Mutations at the interface of a minibinder and the DZIP1 N-terminal domain

The binder covered a long, mostly helical surface of the target, a cilium assembly protein DZIP1 N-terminal domain-containing protein from Cucujiformia. Aliphatic and aromatic side chains made up much of this surface, with charged and polar groups among them. The starting design, a minibinder of 75 residues, lay against it with two helices and their connecting loop.

Target sequence: MWTDDKWHYDYVRLAWDTGFSFEKCKSSNLDRNKISMIDIETILRERDVGAVDRFIPTIVQYILEEEQAKVLDTNFVKMFRISQLAVEFLLFCKKYLDNTVVLLKKELAKYKEVRVSVTKNIFNYY

Starting binder sequence: MTPEQRERALELFGELFDAVDEIPSLAKLAAEANRDPSPSPESIEEHEEVKRLMQRIKVKWVIPFVALIEVLESS

Co-folded model of the target and the binder:
Amino acid sequence: MWTDDKWHYDYVRLAWDTGFSFEKCKSSNLDRNKISMIDIETILRERDVGAVDRFIPTIVQYILEEEQAKVLDTNFVKMFRISQLAVEFLLFCKKYLDNTVVLLKKELAKYKEVRVSVTKNIFNYY
Amino acid sequence: MTPEQRERALELFGELFDAVDEIPSLAKLAAEANRDPSPSPESIEEHEEVKRLMQRIKVKWVIPFVALIEVLESS
């Protein structure tokens, strides 16, 4: 049923076919304050995956100040931004899988409903 | 910034990239899972497994990210 489209699928093709684009960085002026509120030790101890998901949008858009970057190296600033863009792409891939799972579950439920209906009709013939 | 702070920042930067390095492989797994999806428990579980791996990478990236910002702000 789902074998009609046999295409090679990679992350570039996935992004192109779905219209993915990187978001412009529009993080708030006070993203630093939001970062300081993140309690990593508690997240790890309690395995609070929900907290990680809540902080990700702020962190992906965080703008490293140029004065901080001068302390390290300009390449570190670029690599830092690359890591943020890579995570943004990961979030896109996960969103796509979330949507696929929803669709597959709906189709599976319809399939099971048809089986039940057919079984009932057979028994009702009596 | 002290030499200790700089060494710590570089270490955390490496951890960031350790997490990021896994993303292309996960994107490929996601694409392969969608190549021939079917409404079956097996296909659904395959997709869910890739999603769980992606969640692990998000956590693996966030931890050193926050620590790195704290080091940079303390200097």

All structures and all effects of mutation were computed rather than measured. Each mutant was made from, and compared with, the best design so far, termed the incumbent.

The P37A/P39G mutant was predicted to lose much of its affinity. In the starting loop, binder P37 had rested on target L104, and binder P39 on target E107 and L108. The mutant could not be placed reliably, perhaps because removing both prolines cost the loop rigidity as well as nonpolar surface. The starting design remained the incumbent.

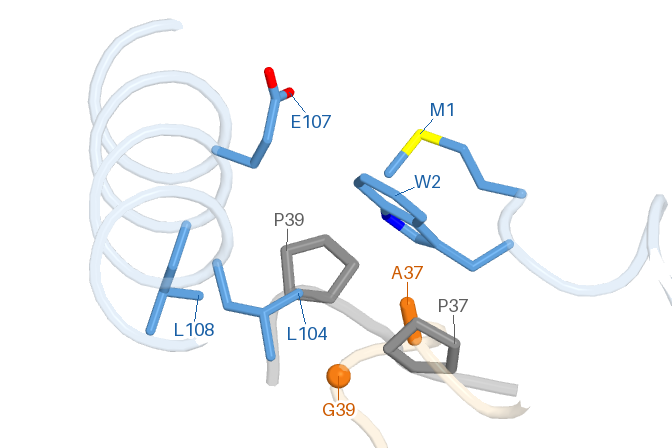
P37A/P39G overlaid on the earlier pose near target L104, E107 and L108, with old side chains gray, new ones orange and target residues blue. Dashes in these pictures mark polar contacts in a single prediction; some don't hold up in repeat predictions, and the text doesn't count them.

With W61L/F65Y, the binder was modelled to hold the target far more loosely, and the pair was dropped. In the second helix, binder W61 had contacted target I56, I59, V60, Q84 and V87 and hydrogen-bonded to S83, while binder F65 met target I59, Y62 and F80. No dependable pose emerged. Leucine is smaller and lacks the indole's hydrogen-bond donor, and tyrosine brings a hydroxyl into a largely nonpolar site, so either could have been responsible.

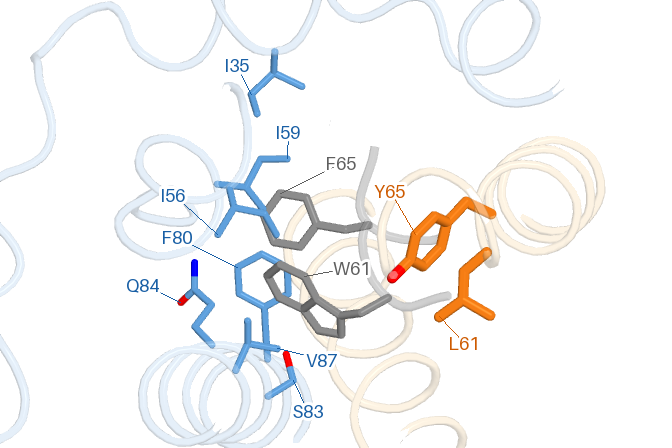
W61L/F65Y overlaid on the earlier pose near target I56, I59, F80 and S83.

Comparing D36L/S40W with the incumbent gave the incumbent a large advantage in predicted binding. In the binder's loop, D36 had made no lasting contact and S40 had only grazed target L108. These contacts did not explain the loss, and the mutant's placement was uncertain. The small polar residues may have supported the shape of the loop.

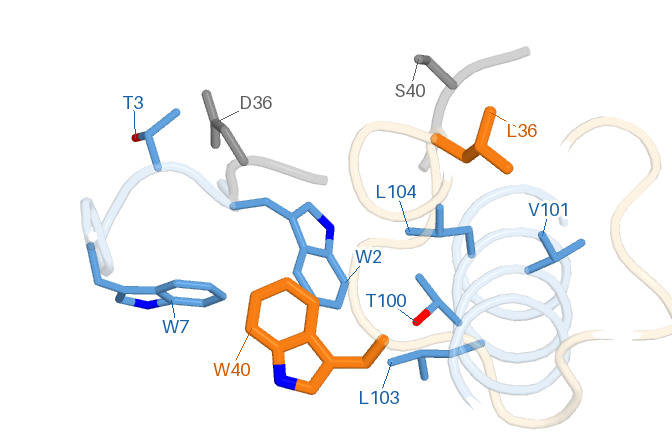
D36L/S40W overlaid on the earlier pose near target W7, T100 and L104.

I69S/L72T was expected to make the binder a far looser partner, and was not kept. Near the end of the second helix, binder I69 had packed against target I35, Y62 and F80, and binder L72 against the target's own L72. The mutant had no reliable pose; its shorter, hydroxyl-bearing side chains presumably covered this hydrophobic patch poorly.

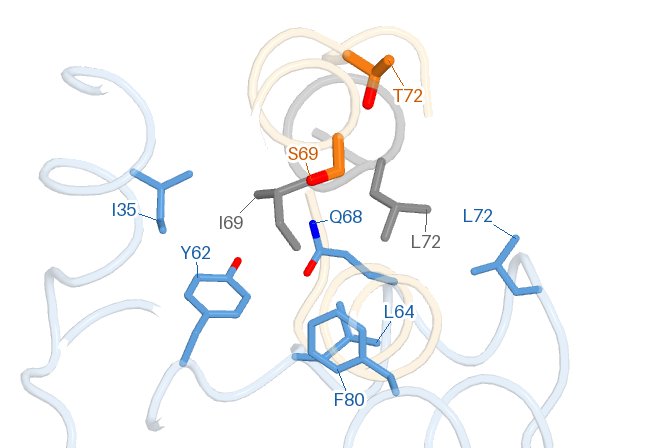
I69S/L72T overlaid on the earlier pose near target I35, Y62, L72 and F80.

In the presence of K28R/K58E, predicted binding appeared enhanced. Binder K58, in the second helix, had formed a salt bridge with target D53 but lay close to the positive target K94. Glutamate reversed the arrangement, pairing with target K94 and packing against I56 and L91 while accepting a like charge at D53. In the first helix, binder R28 reached target W2 and W7, where lysine had made no steady contact. Either change could have contributed, and both entered the incumbent.

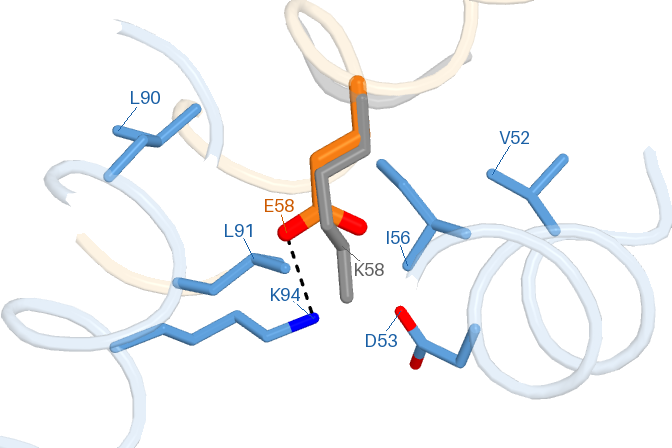
K58E with target D53, I56, L91 and K94.

For V62G/E70Q, computed binding improved, and this mutant became the incumbent. In the second helix, glycine gave up the packing of binder V62 against target I56 and I59, leaving only glancing contact, while binder V66 gained target F55. Binder Q70 hydrogen-bonded to the backbone of target I35 and I38, whereas E70 had lacked a stable partner. An amide can donate hydrogen bonds that a carboxylate cannot, which may have outweighed the lost packing, although the mutations were not separated.

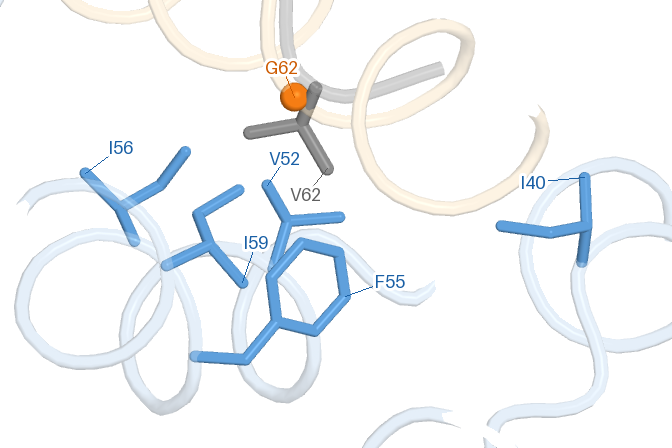
V62G with target F55, I56 and I59.

The I69K/L72Y mutant showed a large loss of predicted affinity and was discarded. Binder I69 had still occupied the patch at target I35, Y62 and F80, with binder L72 against target Q68 and L72. No trustworthy placement was found. As with the earlier mutant at these positions, the result suggested a need for aliphatic side chains, which neither a charged lysine nor a bulky tyrosine would meet.

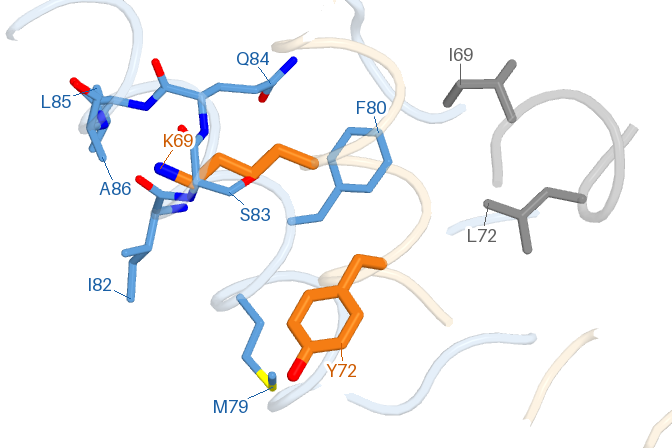
I69K/L72Y overlaid on the earlier pose, with target M79, F80 and S83.

Once I44Q/I63F was introduced, the modelled binder held the target much more loosely, so the incumbent stood. In the second helix, binder I44 had lain against target L104 and K105, and binder I63 against target I40, L44 and V52. The new contacts could not be established. Glutamine may have weakened the first nonpolar contact, or phenylalanine may have crowded the second.

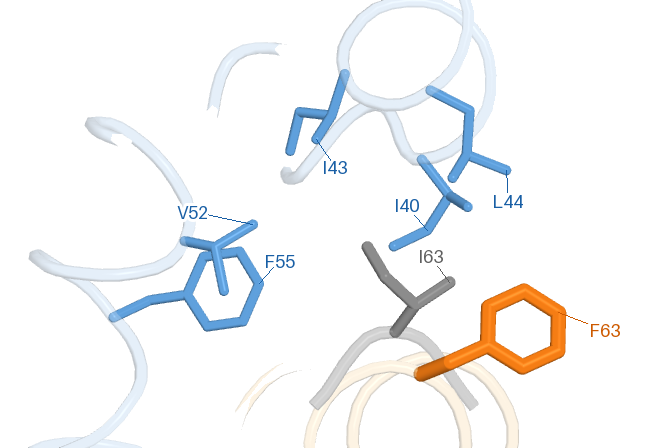
I63F overlaid on the earlier pose near target I40, L44 and V52.

F13I/R35H tied with the incumbent in predicted binding and was not carried forward. In the first helix, binder I13 kept target F76 and M79 but exchanged F80 for L72. Binder H35 packed against target K6, W7 and H8, where arginine had only brushed K6 and W7. A smaller hydrophobic residue thus seemed acceptable at position 13, at least in this pairing.

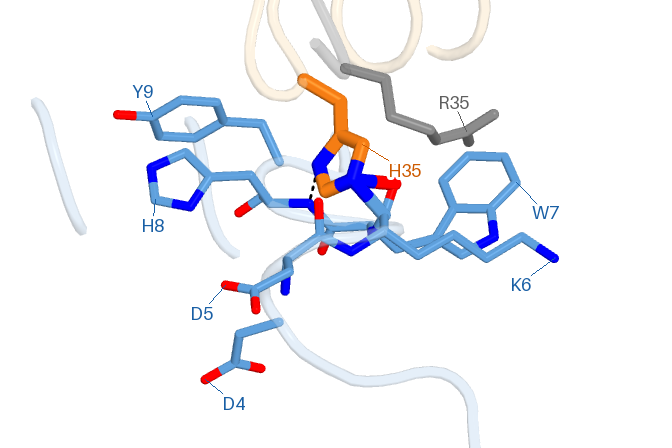
R35H with target K6, W7 and H8.

With F17Y/I69Q, the target was predicted to find the binder a much looser partner, and the mutant was rejected. Binder F17, in the first helix, had covered target M79, I82 and S83, and binder I69 had met target I35, Y62 and F80. Both mutations added polarity at largely nonpolar sites, and no reliable pose resulted. Loss of I69 again accompanied a steep decline, though it was never changed alone.

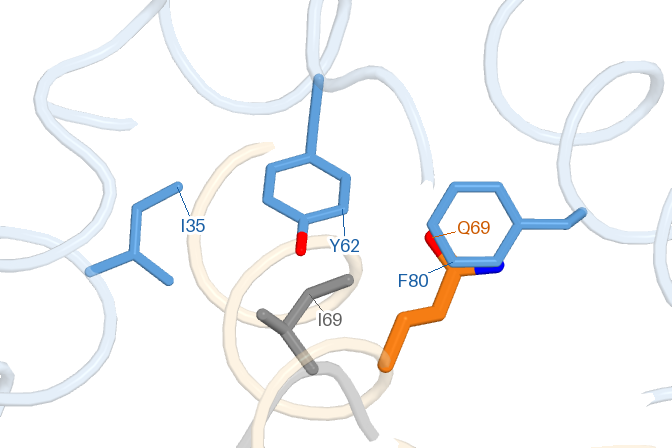
I69Q overlaid on the earlier pose near target I35, Y62 and F80.

In the presence of R6E/I23F, modelled binding appeared unaffected, and the incumbent was retained. In the first helix, binder R6 had only skimmed target D73 and F76, and glutamate made no persistent contact. Binder F23 met the same target residues as isoleucine had, A86, V87 and L90, suggesting that this site had room for a ring but gained little from it.

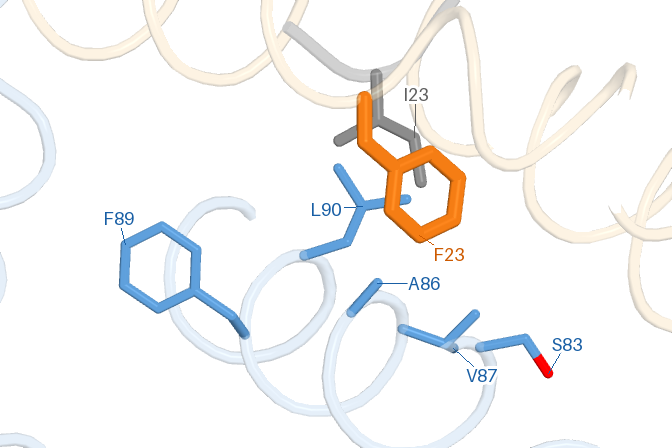
I23F with target A86, V87 and L90.

For N34D/E73Q, predicted binding persisted about unchanged, leaving the incumbent in place. Late in the first helix, binder D34 kept the hydrogen bond to target T100 but lost asparagine's bond to target Y11 and its packing on Y96. At the end of the second helix, binder Q73 hydrogen-bonded to the backbone of target R32, where glutamate had made only marginal contacts. A loss and a gain may have cancelled.

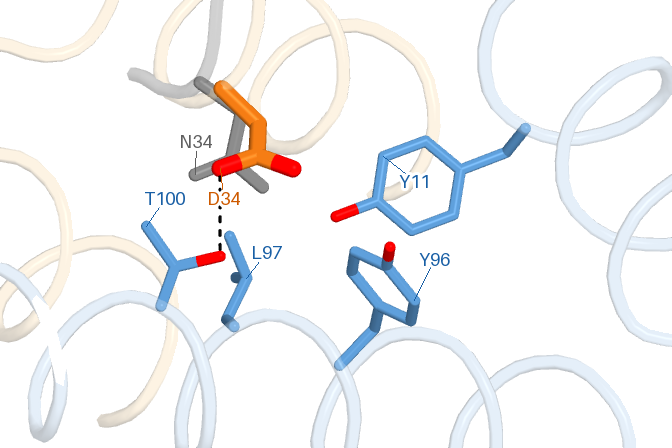
N34D with target Y11, Y96 and T100.

The F65D/Q70N mutant was computed to lose affinity heavily and was set aside. Binder F65 had packed against target I59, F80 and Q84, and binder Q70 had bonded to the backbone of target I35 and I38. The mutant's position was uncertain. Aspartate would put a charge where a ring had been packed, and the shorter asparagine might not reach the target backbone.

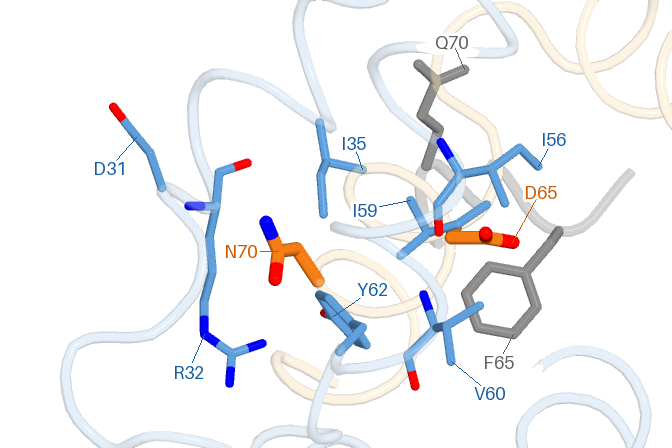
F65D/Q70N overlaid on the earlier pose near target I35, I59 and Y62.

With I63F/Q70W in place, the binder was expected to bind far more loosely, and neither mutation was kept. No dependable pose was obtained. Phenylalanine again replaced binder I63 beside target I40, L44 and V52, consistent with limited room there, but tryptophan also removed the amide that had bonded to the backbone of target I35 and I38.

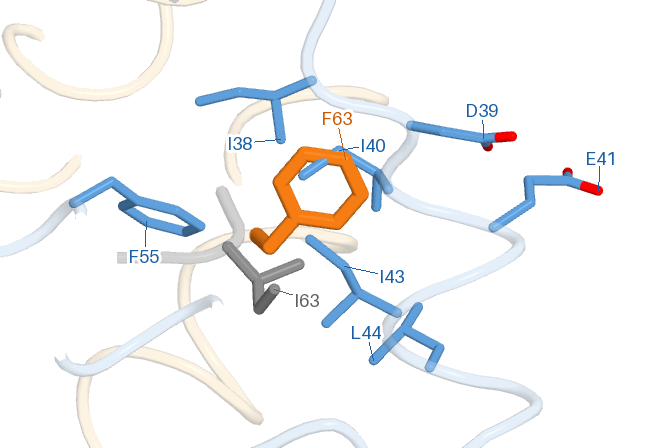
I63F overlaid on the earlier pose near target I40, I43 and L44.

Between V20Y/A30M and the incumbent, the advantage in predicted binding went to the incumbent. In the first helix, binder Y20 kept target A86 but exchanged S83 for I82, while binder M30 kept target L97 and exchanged Y11 for C93. Binder F17 lost its contacts with target I82 and S83, suggesting that the tyrosine displaced its neighbor, although methionine could have shared in the decline.

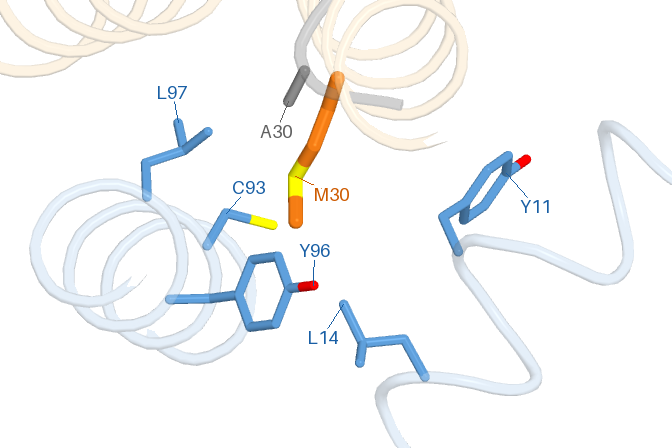
A30M with target Y11, C93 and L97.

S40R/E58D was predicted to leave the binder an essentially unchanged partner, and was not adopted. In the loop, binder R40 lost serine's faint contact with target L108. Binder D58 no longer packed against target L91 but retained the salt bridge to K94, implying that charge mattered more than side-chain length here.

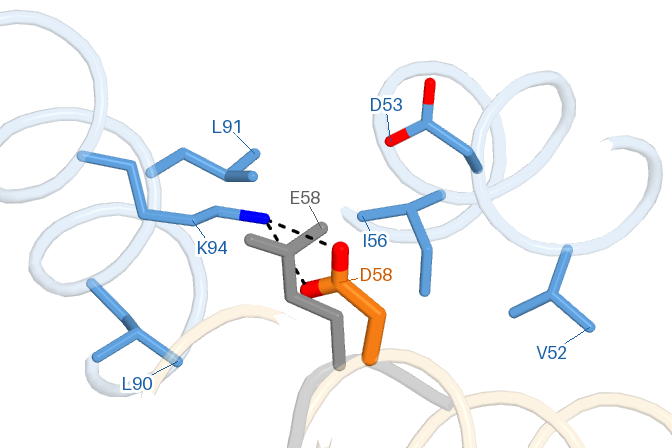
E58D with target D53, I56, L91 and K94.

With R28K/A31N present, computed binding appeared unaffected, and the incumbent stayed. Binder R28 had by then only grazed target W7, and lysine made no steady contact. Nearby in the first helix, binder N31 met target D10, whereas alanine had met target W7 and Y11. Tolerance of the reversion pointed to K58E as the likelier source of the earlier gain, unless A31N had masked a loss.

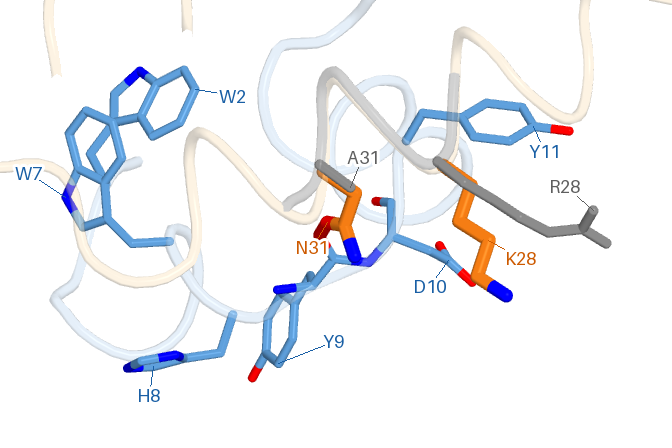
R28K/A31N with target W7, D10 and Y11.

For A9V/E73Q, predicted binding improved, and both mutations were kept. In the first helix, binder V9 lightly touched target L72, where alanine had lacked a steady contact. Binder Q73 replaced glutamate's marginal contacts with a hydrogen bond to the backbone of target R32 and packing against target S36. Because E73Q had only tied when paired with N34D, either that aspartate had hidden its benefit or the valine contributed here.

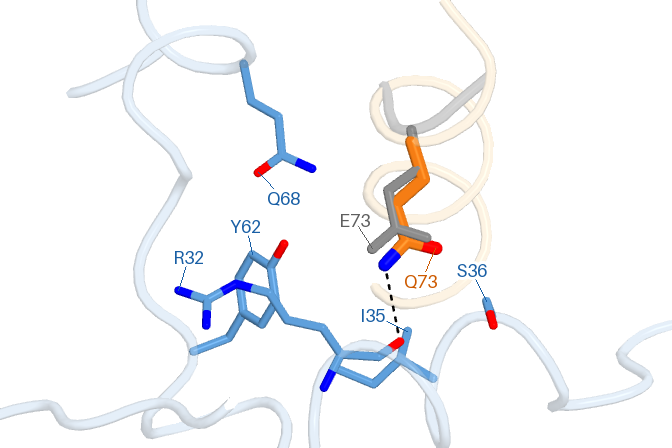
E73Q with target R32, I35 and S36.

The best design overall was this A9V/K28R/K58E/V62G/E70Q/E73Q mutant, which had a confidently modelled interface and far better predicted binding than the start.

Final binder sequence: MTPEQRERVLELFGELFDAVDEIPSLARLAAEANRDPSPSPESIEEHEEVKRLMQRIEVKWGIPFVALIQVLQSS

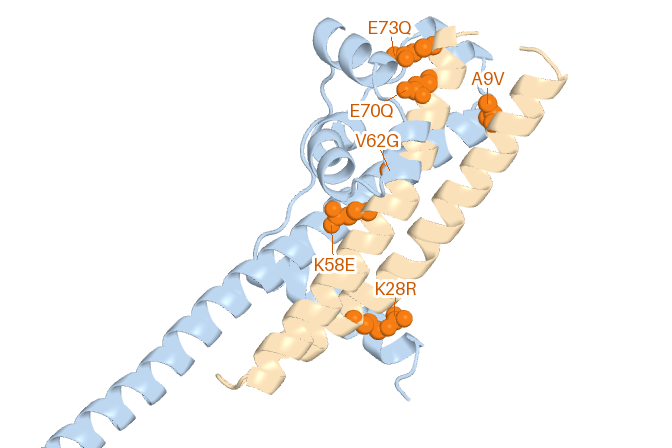
The whole final complex, with the target pale blue, the binder pale orange and side chains that differ from the start as orange spheres.

Taken together, the predictions favored a hydrophobic face on the binder's second helix, with aromatic W61 and F65 against the region around target I59, and aliphatic residues at binder positions 44, 63, 69 and 72. The first helix extended this face through binder F13, F17, V20 and I23, with alternative hydrophobic residues tolerated at 13 and 23. Around this core, the favored designs carried an acidic residue at binder position 58 facing target K94, glutamines at binder positions 70 and 73 bonding to the target backbone, and prolines at 37 and 39 in the binder's loop. Glycine was accommodated at binder position 62.

The predictions disfavored mutants that put polar or charged groups at binder positions 65 and 69, shrank W61, placed aromatic rings at 20 or 63, removed the loop prolines, or put bulky hydrophobic residues at 36 and 40. Since every mutant changed two residues, these preferences for individual positions remained inferences.